Mutational analysis of a minibinder against flagellar protein FlhE

The target was flagellar protein FlhE from Pseudoalteromonas luteoviolacea.

Target sequence: MTIKVSTYLSAIVTSSVLFAGAANAQLGALPSINGVQAPFKSEVIEEQAAEPINISGGAYASNGNAPSLYNTGRYSFLNLPVVGAVSSSAKITVVNYYYNYSYLPSGMRAYLCWNSTSTCADVTGRRSGRLEQFRNKAANKPFFFAFGVAGNGSALSPPAYGGNSQVIVNYSF

Starting binder sequence: DVEVNVFFDVSEEEAIRLAKLALKKLRERGVDIKEDDDIILTIFIDANGNLRFTAKHRGRYYNMLLQ

Folding the sequences together gives this model.
């Protein structure tokens, strides 16, 4: 049996004692990046039948390379699919995330969205973090990042090159 | 072949040790792993700080504490 290993160096969440910035990232629609309102709304998630008794929680990790950003004025997306067979009865308890870019341009916006662009947390300027606002959302729906730089389409010089980015989703039944 | 993806900073030797531990736990749960089976292991620290793995084997998924 041959073992092939890949390791992904992720930023350790250094929870420095942060001064509470006041407004926590609440869930909301993905805002316009150039002054125009975001175009899409979420679908209602239907309730699933209860599974057989299982009081254990679970978690999954999903990753991908963030798309490089070449121009202002638009979003680019990284899909973070559910990994594994997550029951329809599983509910999110907490989410950790990390996104990687060569640098964060002035006017950079970053959002972590659950299921649709209608349900997003603002993670602008926070390359990593622990989020509780997705609590009780279905854990069998995917996340995605939305990244963009405010502006009217001008080229970024240099581009913001994307790297390995991830979400870790804890859930319970 | 066993593909191992580790989502934290470890040496290759430690990653192999963790992968072998995960395979042992799958076998203890009754998973019939043959020498030439393909398995994808993902080893990570969950959002509550617990060491955990997911495994894909013959189209089935497993999700367990690794401890």
């Amino acid at each position: 049996m041959t073992i092939k290993v890949s390791t992904y160096l992720s930023a350790i969440v250094t929870s420095s004692v942060l001064f509470a910035g006041a407004a926590n990232a609440q869930l909301g629609a993905l805002p316009s990046i150039n002054g125009v309102q975001a175009p899409f709304k979420s679908e209602v998630i239907e309730e699933q039948a209860a599974e057989p008794i299982n009081i254990s929680g679970g978690a999954y990790a999903s990753n991908g390379n963030a798309p490089s950003l070449y121009n202002t004025g638009r979003y680019s997306f990284l899909n973070l699919p559910v990994v594994g067979a997550v029951s329809s009865s599983a509910k999110i308890t907490v989410v950790n995330y990390y996104y990687n870019y060569s640098y964060l341009p002035s006017g950079m916006r970053a959002y972590l969205c659950w299921n649709s662009t209608s349900t997003c947390a603002d993670v602008t300027g926070r390359r990593s973090g622990r989020l509780e606002q997705f609590r009780n959302k279905a854990a069998n729906k995917p996340f995605f990042f939305a990244f963009g730089v405010a502006g009217n389409g001008s080229a970024l010089s240099p581009p913001a090159y994307g790297g390995n980015s991830q979400v870790i989703v804890n859930y319970s039944f | 072949d066993v593909e191992v993806n580790v989502f934290f900073d470890v040496s290759e030797e430690e990653a192999i040790r963790l992968a072998k531990l995960a395979l042992k736990k799958l076998r203890e749960r009754g998973v019939d792993i043959k020498e030439d089976d393909d398995i994808i292991l993902t080893i990570f620290i969950d959002a509550n700080g617990n060491l955990r793995f997911t495994a894909k084997h013959r189209g089935r998924y497993y999700n367990m504490l690794l401890q």

All structures and binding outcomes described here were computed, and none was measured.

Round 1. With the starting design as the baseline, D1P/F44W sharply lowered predicted affinity. No reliable complex was modelled. Binder Asp1 had formed a salt bridge with target Lys4, and Phe44, on the binder's second strand, had rested against target Ala59, Tyr60, Ala61 and Ile168. Proline removed the charge, and tryptophan may have been too large for that patch.

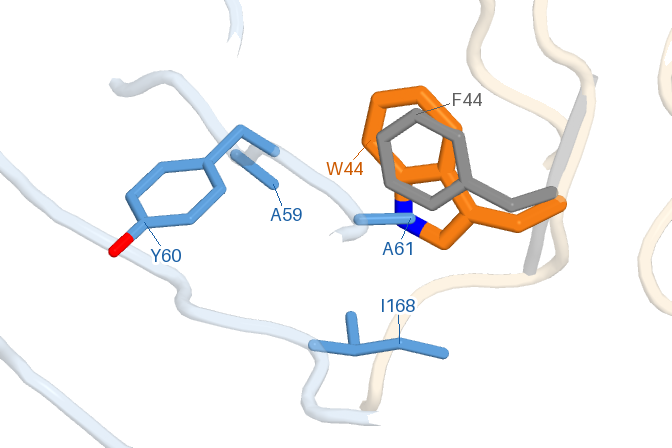
F44W laid onto the earlier pose near target Ala59, Tyr60, Ala61 and Ile168, with the old side chain gray, the new one orange and target residues blue. Each close-up shows one of several predicted models, with close polar atoms joined by dashes; the text goes by what most predictions agree on, which may be fewer bonds.

Round 2. Adding F7M/D9Q was predicted to make binding tighter, and both mutations were carried forward. In the loop after the binder's first strand, Met7 retained phenylalanine's contacts with target Tyr8 and Asn63 but exchanged Ala61 for Gln166. Binder Gln9 bonded backbone to backbone with target Tyr8, whereas aspartate had leaned on Leu9. A more flexible loop side chain and better backbone pairing may have outweighed the loss of hydrogen bonds from binder Asp46 and Asn48 to target Asn170 and Arg130, respectively.

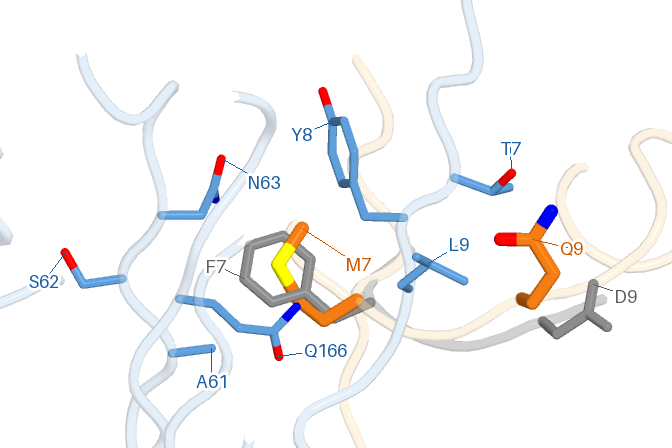
F7M/D9Q with target Tyr8, Leu9, Ala61, Asn63 and Gln166.

Round 3. V6Y/F44V strongly disfavored binding in the prediction, leaving no credible pose. Binder Val6 had paired its backbone with target Ser6 and Tyr8 while touching Thr7. Tyrosine may have crowded this strand pairing, and valine may have covered too little of the target's Ala59–Ala61 surface in place of binder Phe44.

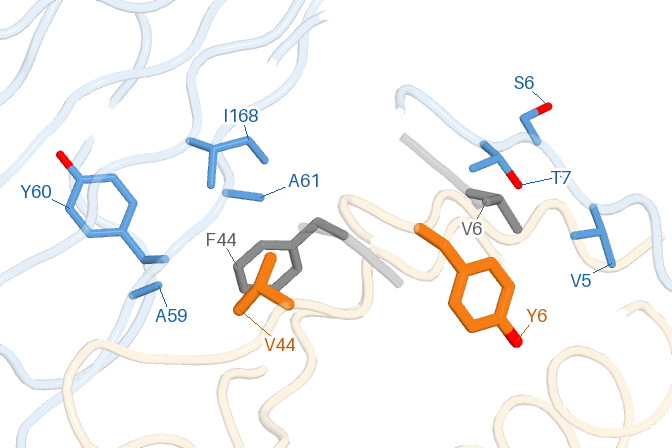
V6Y/F44V with target Val5–Thr7, Ala59–Ala61 and Ile168.

Round 4. Relative to the best design so far, V2S/F44H/R52K/R60S greatly reduced predicted affinity. The binder could not be placed reliably. Its Val2 had lain against target Met1 and Ile3, so serine there, like histidine for Phe44, put a polar group at a hydrophobic contact. These seemed likelier causes than the replacement of binder Arg52 and Arg60, which had only grazed the target.

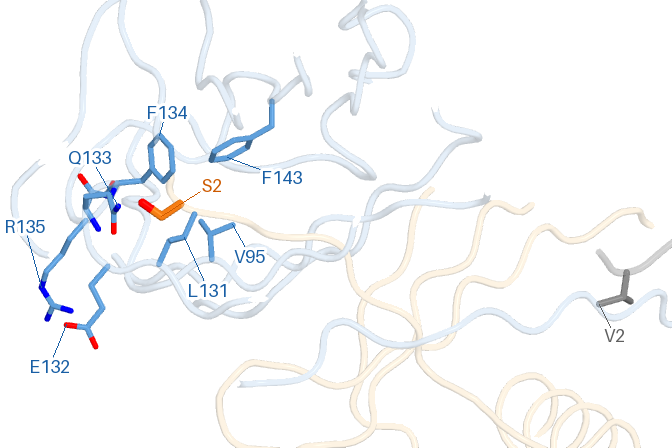
V2S laid onto the earlier pose, with target Val95, Leu131–Arg135 and Phe143 drawn.

Round 5. Introducing F8L/Y62R was expected to make binding much weaker, and no dependable complex emerged. Binder Phe8 had hydrogen-bonded to target Tyr8 through its backbone, which leucine could in principle also do. Tyr62, on the binder's fourth strand, had contacted target Ile53, a nonpolar partner that probably suited arginine less well.

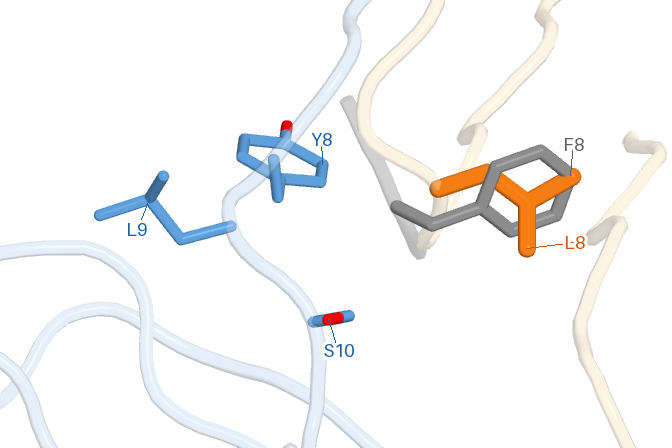
F8L laid onto the earlier pose beside target Tyr8, Leu9 and Ser10.

Round 6. V2I/M7F disfavored predicted binding. Binder Ile2 reproduced the contacts of valine, and the restored Phe7 added target Ala61 to those of methionine, while binder Lys20 lost touch with target Ile3. The contacts offered little explanation, although the result was consistent with a preference for methionine at binder position 7.

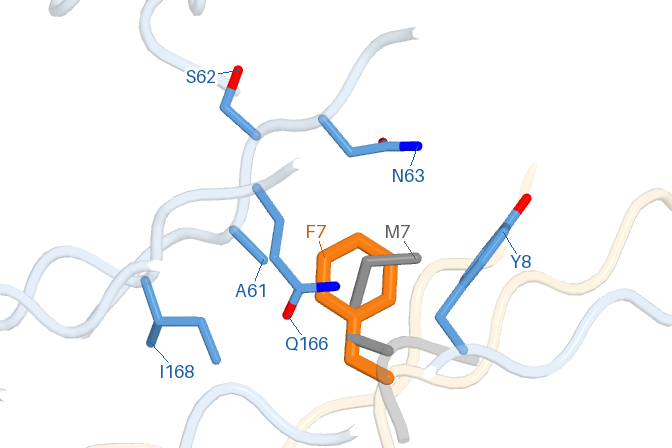
M7F with target Tyr8, Ala61, Asn63, Gln166 and Ile168.

Round 7. Against the best design so far, E3Q/K56F markedly lowered computed affinity and yielded no trustworthy pose. Binder Glu3 had only brushed target Lys4, and binder Lys56 had had no persistent partner on the target. So large an effect was not explained by these contacts.

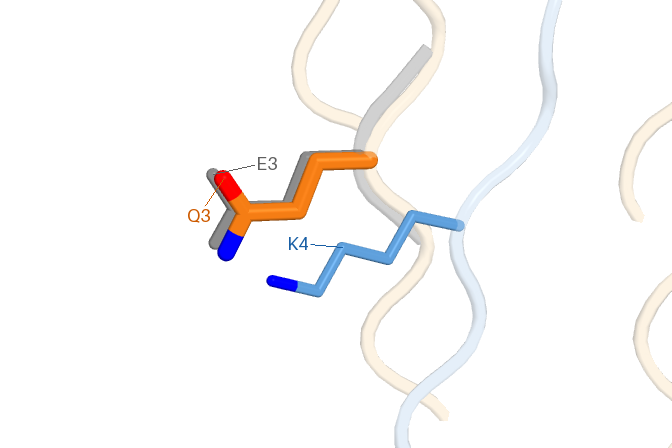
E3Q laid onto the earlier pose next to target Lys4.

Round 8. Adding I16K/E35D was predicted to weaken binding. Ile16, in the binder's first helix, had touched target Ile3, whereas lysine lay against Val5. Binder residue 35 stayed in marginal contact with target Met1. A charge beside the target's hydrophobic strand residues was the more plausible liability.

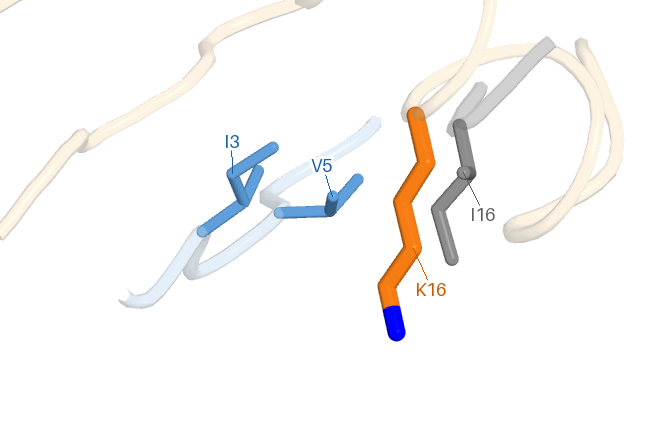
I16K with target Ile3 and Val5.

Round 9. F8Y/A15I/A19N/Y62K heavily disfavored binding in the model, with no convincing placement of the binder. Its helical Ala15 had sat against target Val5, and Ala19 had skimmed Ile3, so larger residues may have crowded the target strand. Binder Phe8, a backbone partner of target Tyr8, gained a hydroxyl, and the Tyr62 ring facing target Ile53 again gave way to a positive charge.

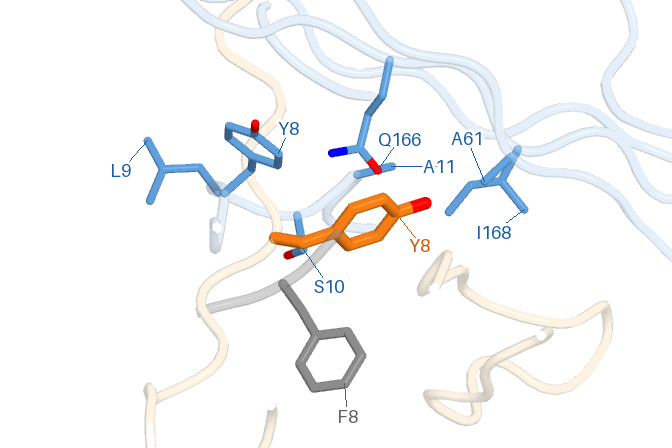
F8Y laid onto the earlier pose near target Tyr8–Ala11, Ala61, Gln166 and Ile168.

Round 10. Compared with the best design so far, F8Y/A47F/N48D/Y61D lowered predicted affinity. Binder Tyr8 preserved the backbone bond to target Tyr8. In a binder loop, Phe47 added contacts with target Ile12 and Arg130 but lost alanine's backbone hydrogen bond to Arg130, and Asp48 remained peripheral. Binder Asp61 still met target Gly84. The lost bond or the new negative charges may have outweighed the added hydrophobic contact.

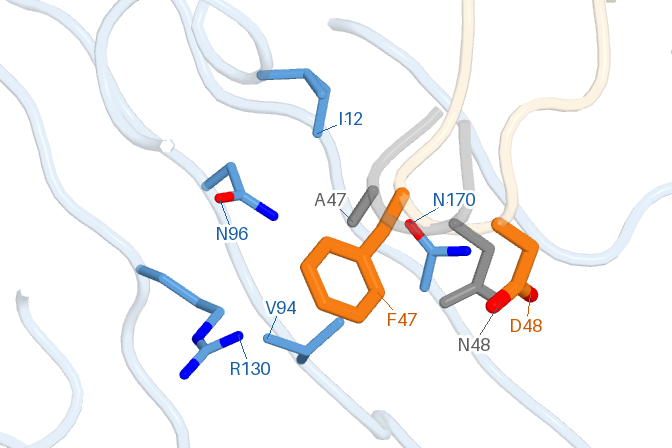
A47F/N48D with target Ile12, Val94, Asn96, Arg130 and Asn170.

Round 11. Adding V6F/A15F was expected to make binding far weaker. Binder Phe6 kept its backbone bond to target Tyr8 but lost Ser6 and Thr7, while Phe15 spread from target Val5 to Ile3. Binder Val4, Lys20 and Asp46 lost contact with target Val5, Ile3 and Ala59, respectively, although Asp1 regained its salt bridge. The bulky rings probably disturbed the strand pairing.

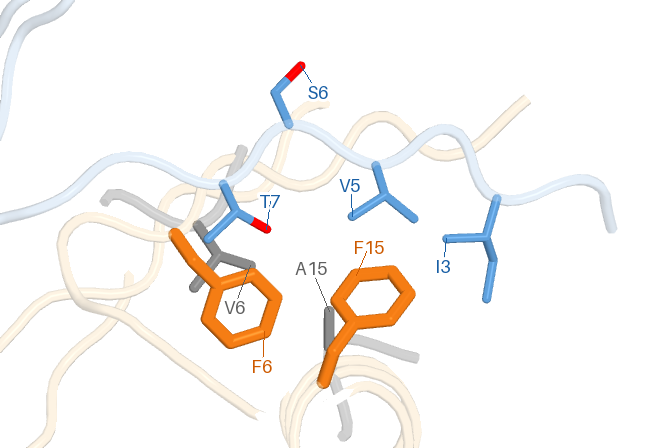
V6F/A15F with target Ile3, Val5, Ser6 and Thr7.

Round 12. F44Y/R52E strongly disfavored predicted binding, and no reliable pose was found. Tyrosine added a hydroxyl to binder Phe44, possibly at a cost against the largely nonpolar patch around target Ala59 and Ile168. Glutamate reversed the charge of binder Arg52, which had lightly touched target Gly57–Ala59. The two effects could not be separated.

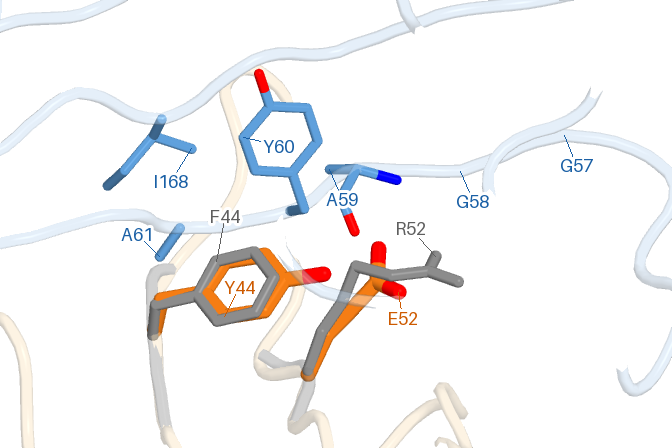
F44Y/R52E laid onto the earlier pose beside target Gly57–Ala61 and Ile168.

Round 13. With the best design so far as the baseline, N5Q/I16T/E35Q/R52K greatly lowered computed affinity. Binder Gln5 still met target Tyr8, and Gln35 and Lys52 made firmer contact with target Met1 and Ala59, respectively. Binder Asp1 and Asp46 recovered their polar bonds to target Lys4 and Asn170. However, binder Thr16 lost target Ile3 and scarcely reached Val5, and Met7 lost target Tyr8. These hydrophobic losses may have dominated.

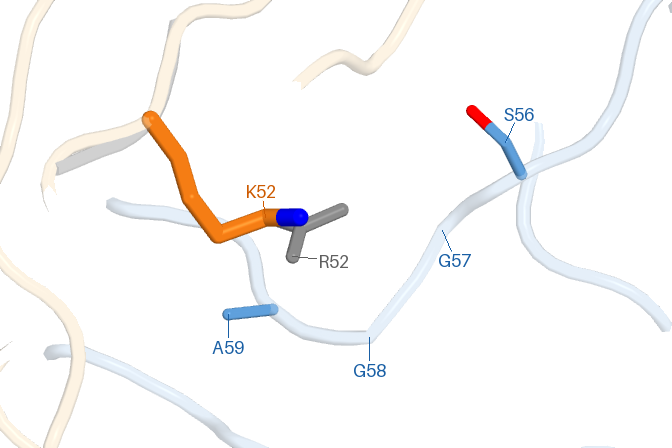
R52K with target Ser56–Ala59.

Round 14. Introducing V6I/V10P/R52Y/Y61H was predicted to tighten binding, and all four mutations were kept. Binder Ile6 preserved the strand pairing and additionally reached target Val5, while Pro10, like valine, only grazed Thr7. Binder Tyr52 settled against target Gly58, where the absence of a side chain may have suited a flat ring. Binder His61 touched target Gln48 and Ala85 as well as Gly84. Elsewhere, binder Met7 gained a backbone bond to target Ser10, Asp46 bonded to Asn170 again and Thr54 met Gly84, although Ala47 lost its bond to Arg130. No single mutation could be credited.

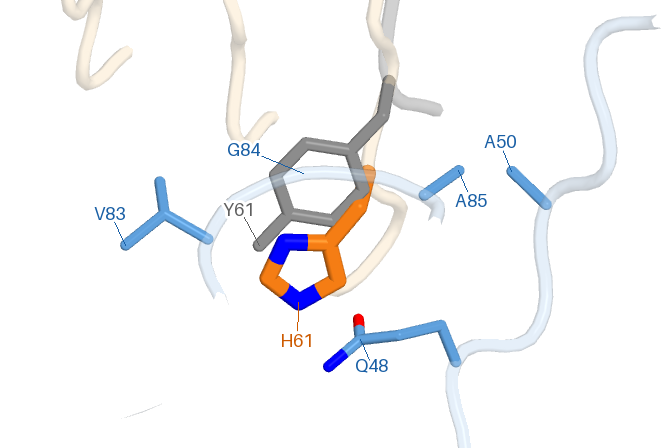
Y61H with target Gln48, Ala50 and Val83–Ala85.

Round 15. E3Q/I16Y/I33A/D37A disfavored binding in the prediction. Binder Gln3 remained marginal to target Lys4, and Tyr16 pressed more firmly than isoleucine on target Ile3 and Val5. However, binder Lys20 lost Ile3, and the alanines gave up faint contacts with target Met1. Tyrosine may have displaced Lys20, or the shortened loop side chains may have loosened the binder's fold.

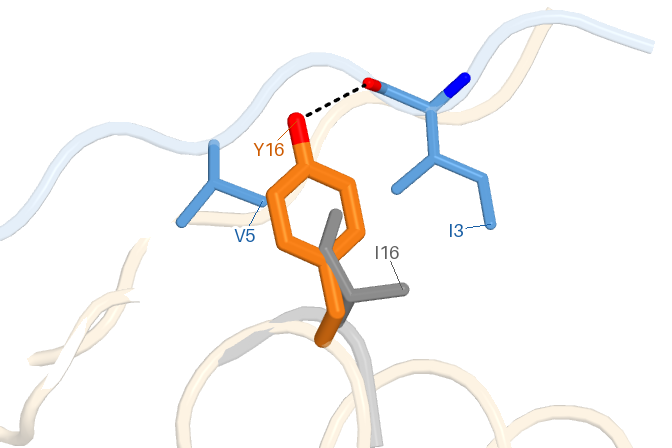
I16Y with target Ile3 and Val5.

Round 16. Relative to the best design so far, D1Y/T42N raised predicted affinity, and both mutations were retained. Binder Tyr1 lay against target Thr2 and Lys4, whereas aspartate had only skimmed Thr2. On the binder's second strand, Asn42 hydrogen-bonded to the backbone of target Ala61, which threonine had hardly reached, and Met7 also gained contact with Ala61. Both the broad ring and the longer polar side chain plausibly contributed.

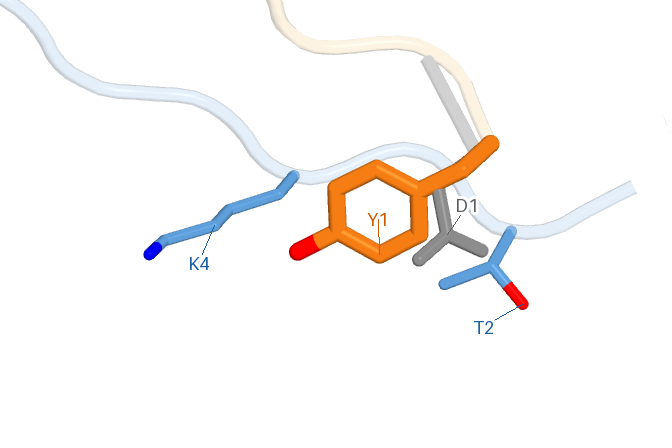
D1Y with target Thr2 and Lys4.

The best design overall came from round 16 and carried D1Y/V6I/F7M/D9Q/V10P/T42N/R52Y/Y61H. Its interface was modelled with confidence, and it was predicted to bind far better than the starting design.

Final binder sequence: YVEVNIMFQPSEEEAIRLAKLALKKLRERGVDIKEDDDIILNIFIDANGNLYFTAKHRGRHYNMLLQ

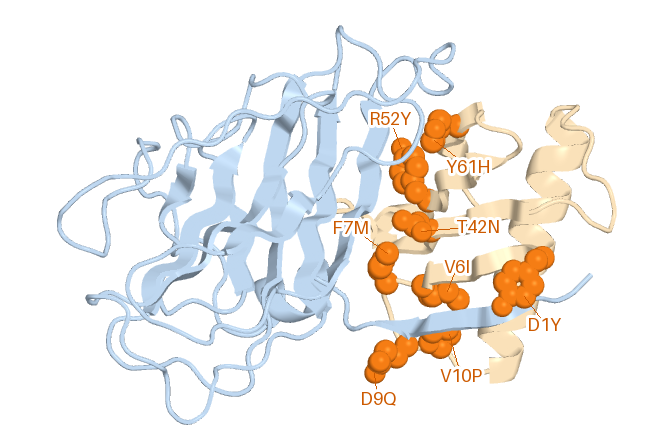
The final complex, with the target pale blue, the binder pale orange and side chains that differ from the start as orange spheres.

The predictions favored a binder whose first strand and following loop paired with the backbone of target Thr2–Ser10, although mutations were never tested singly and side-chain preferences remained inferences. Along this stretch, the favored binder residues were an aromatic at position 1, valine at 2 and 4, isoleucine at 6 and flexible methionine at 7. Its adjacent helix did best with small Ala15 and aliphatic Ile16 facing target Ile3 and Val5.

At the target's Ala59–Ala61 and Ile168 patch, the predictions favored binder Phe44, as every variant replacing it lacked a reliable pose. Around it, polar binder Asn42, Asp46 and Asn63 supplied hydrogen bonds to target Ala61, Asn170 and Tyr171, respectively, and the rings of Tyr52 and His61 covered target Gly58 and Gly84–Ala85. The predictions argued against aromatics at binder position 6, larger residues at 15, polar or bulky replacements at 16, and a positive charge in place of Tyr62. Extra contacts that came at the expense of strand pairing were also disfavored.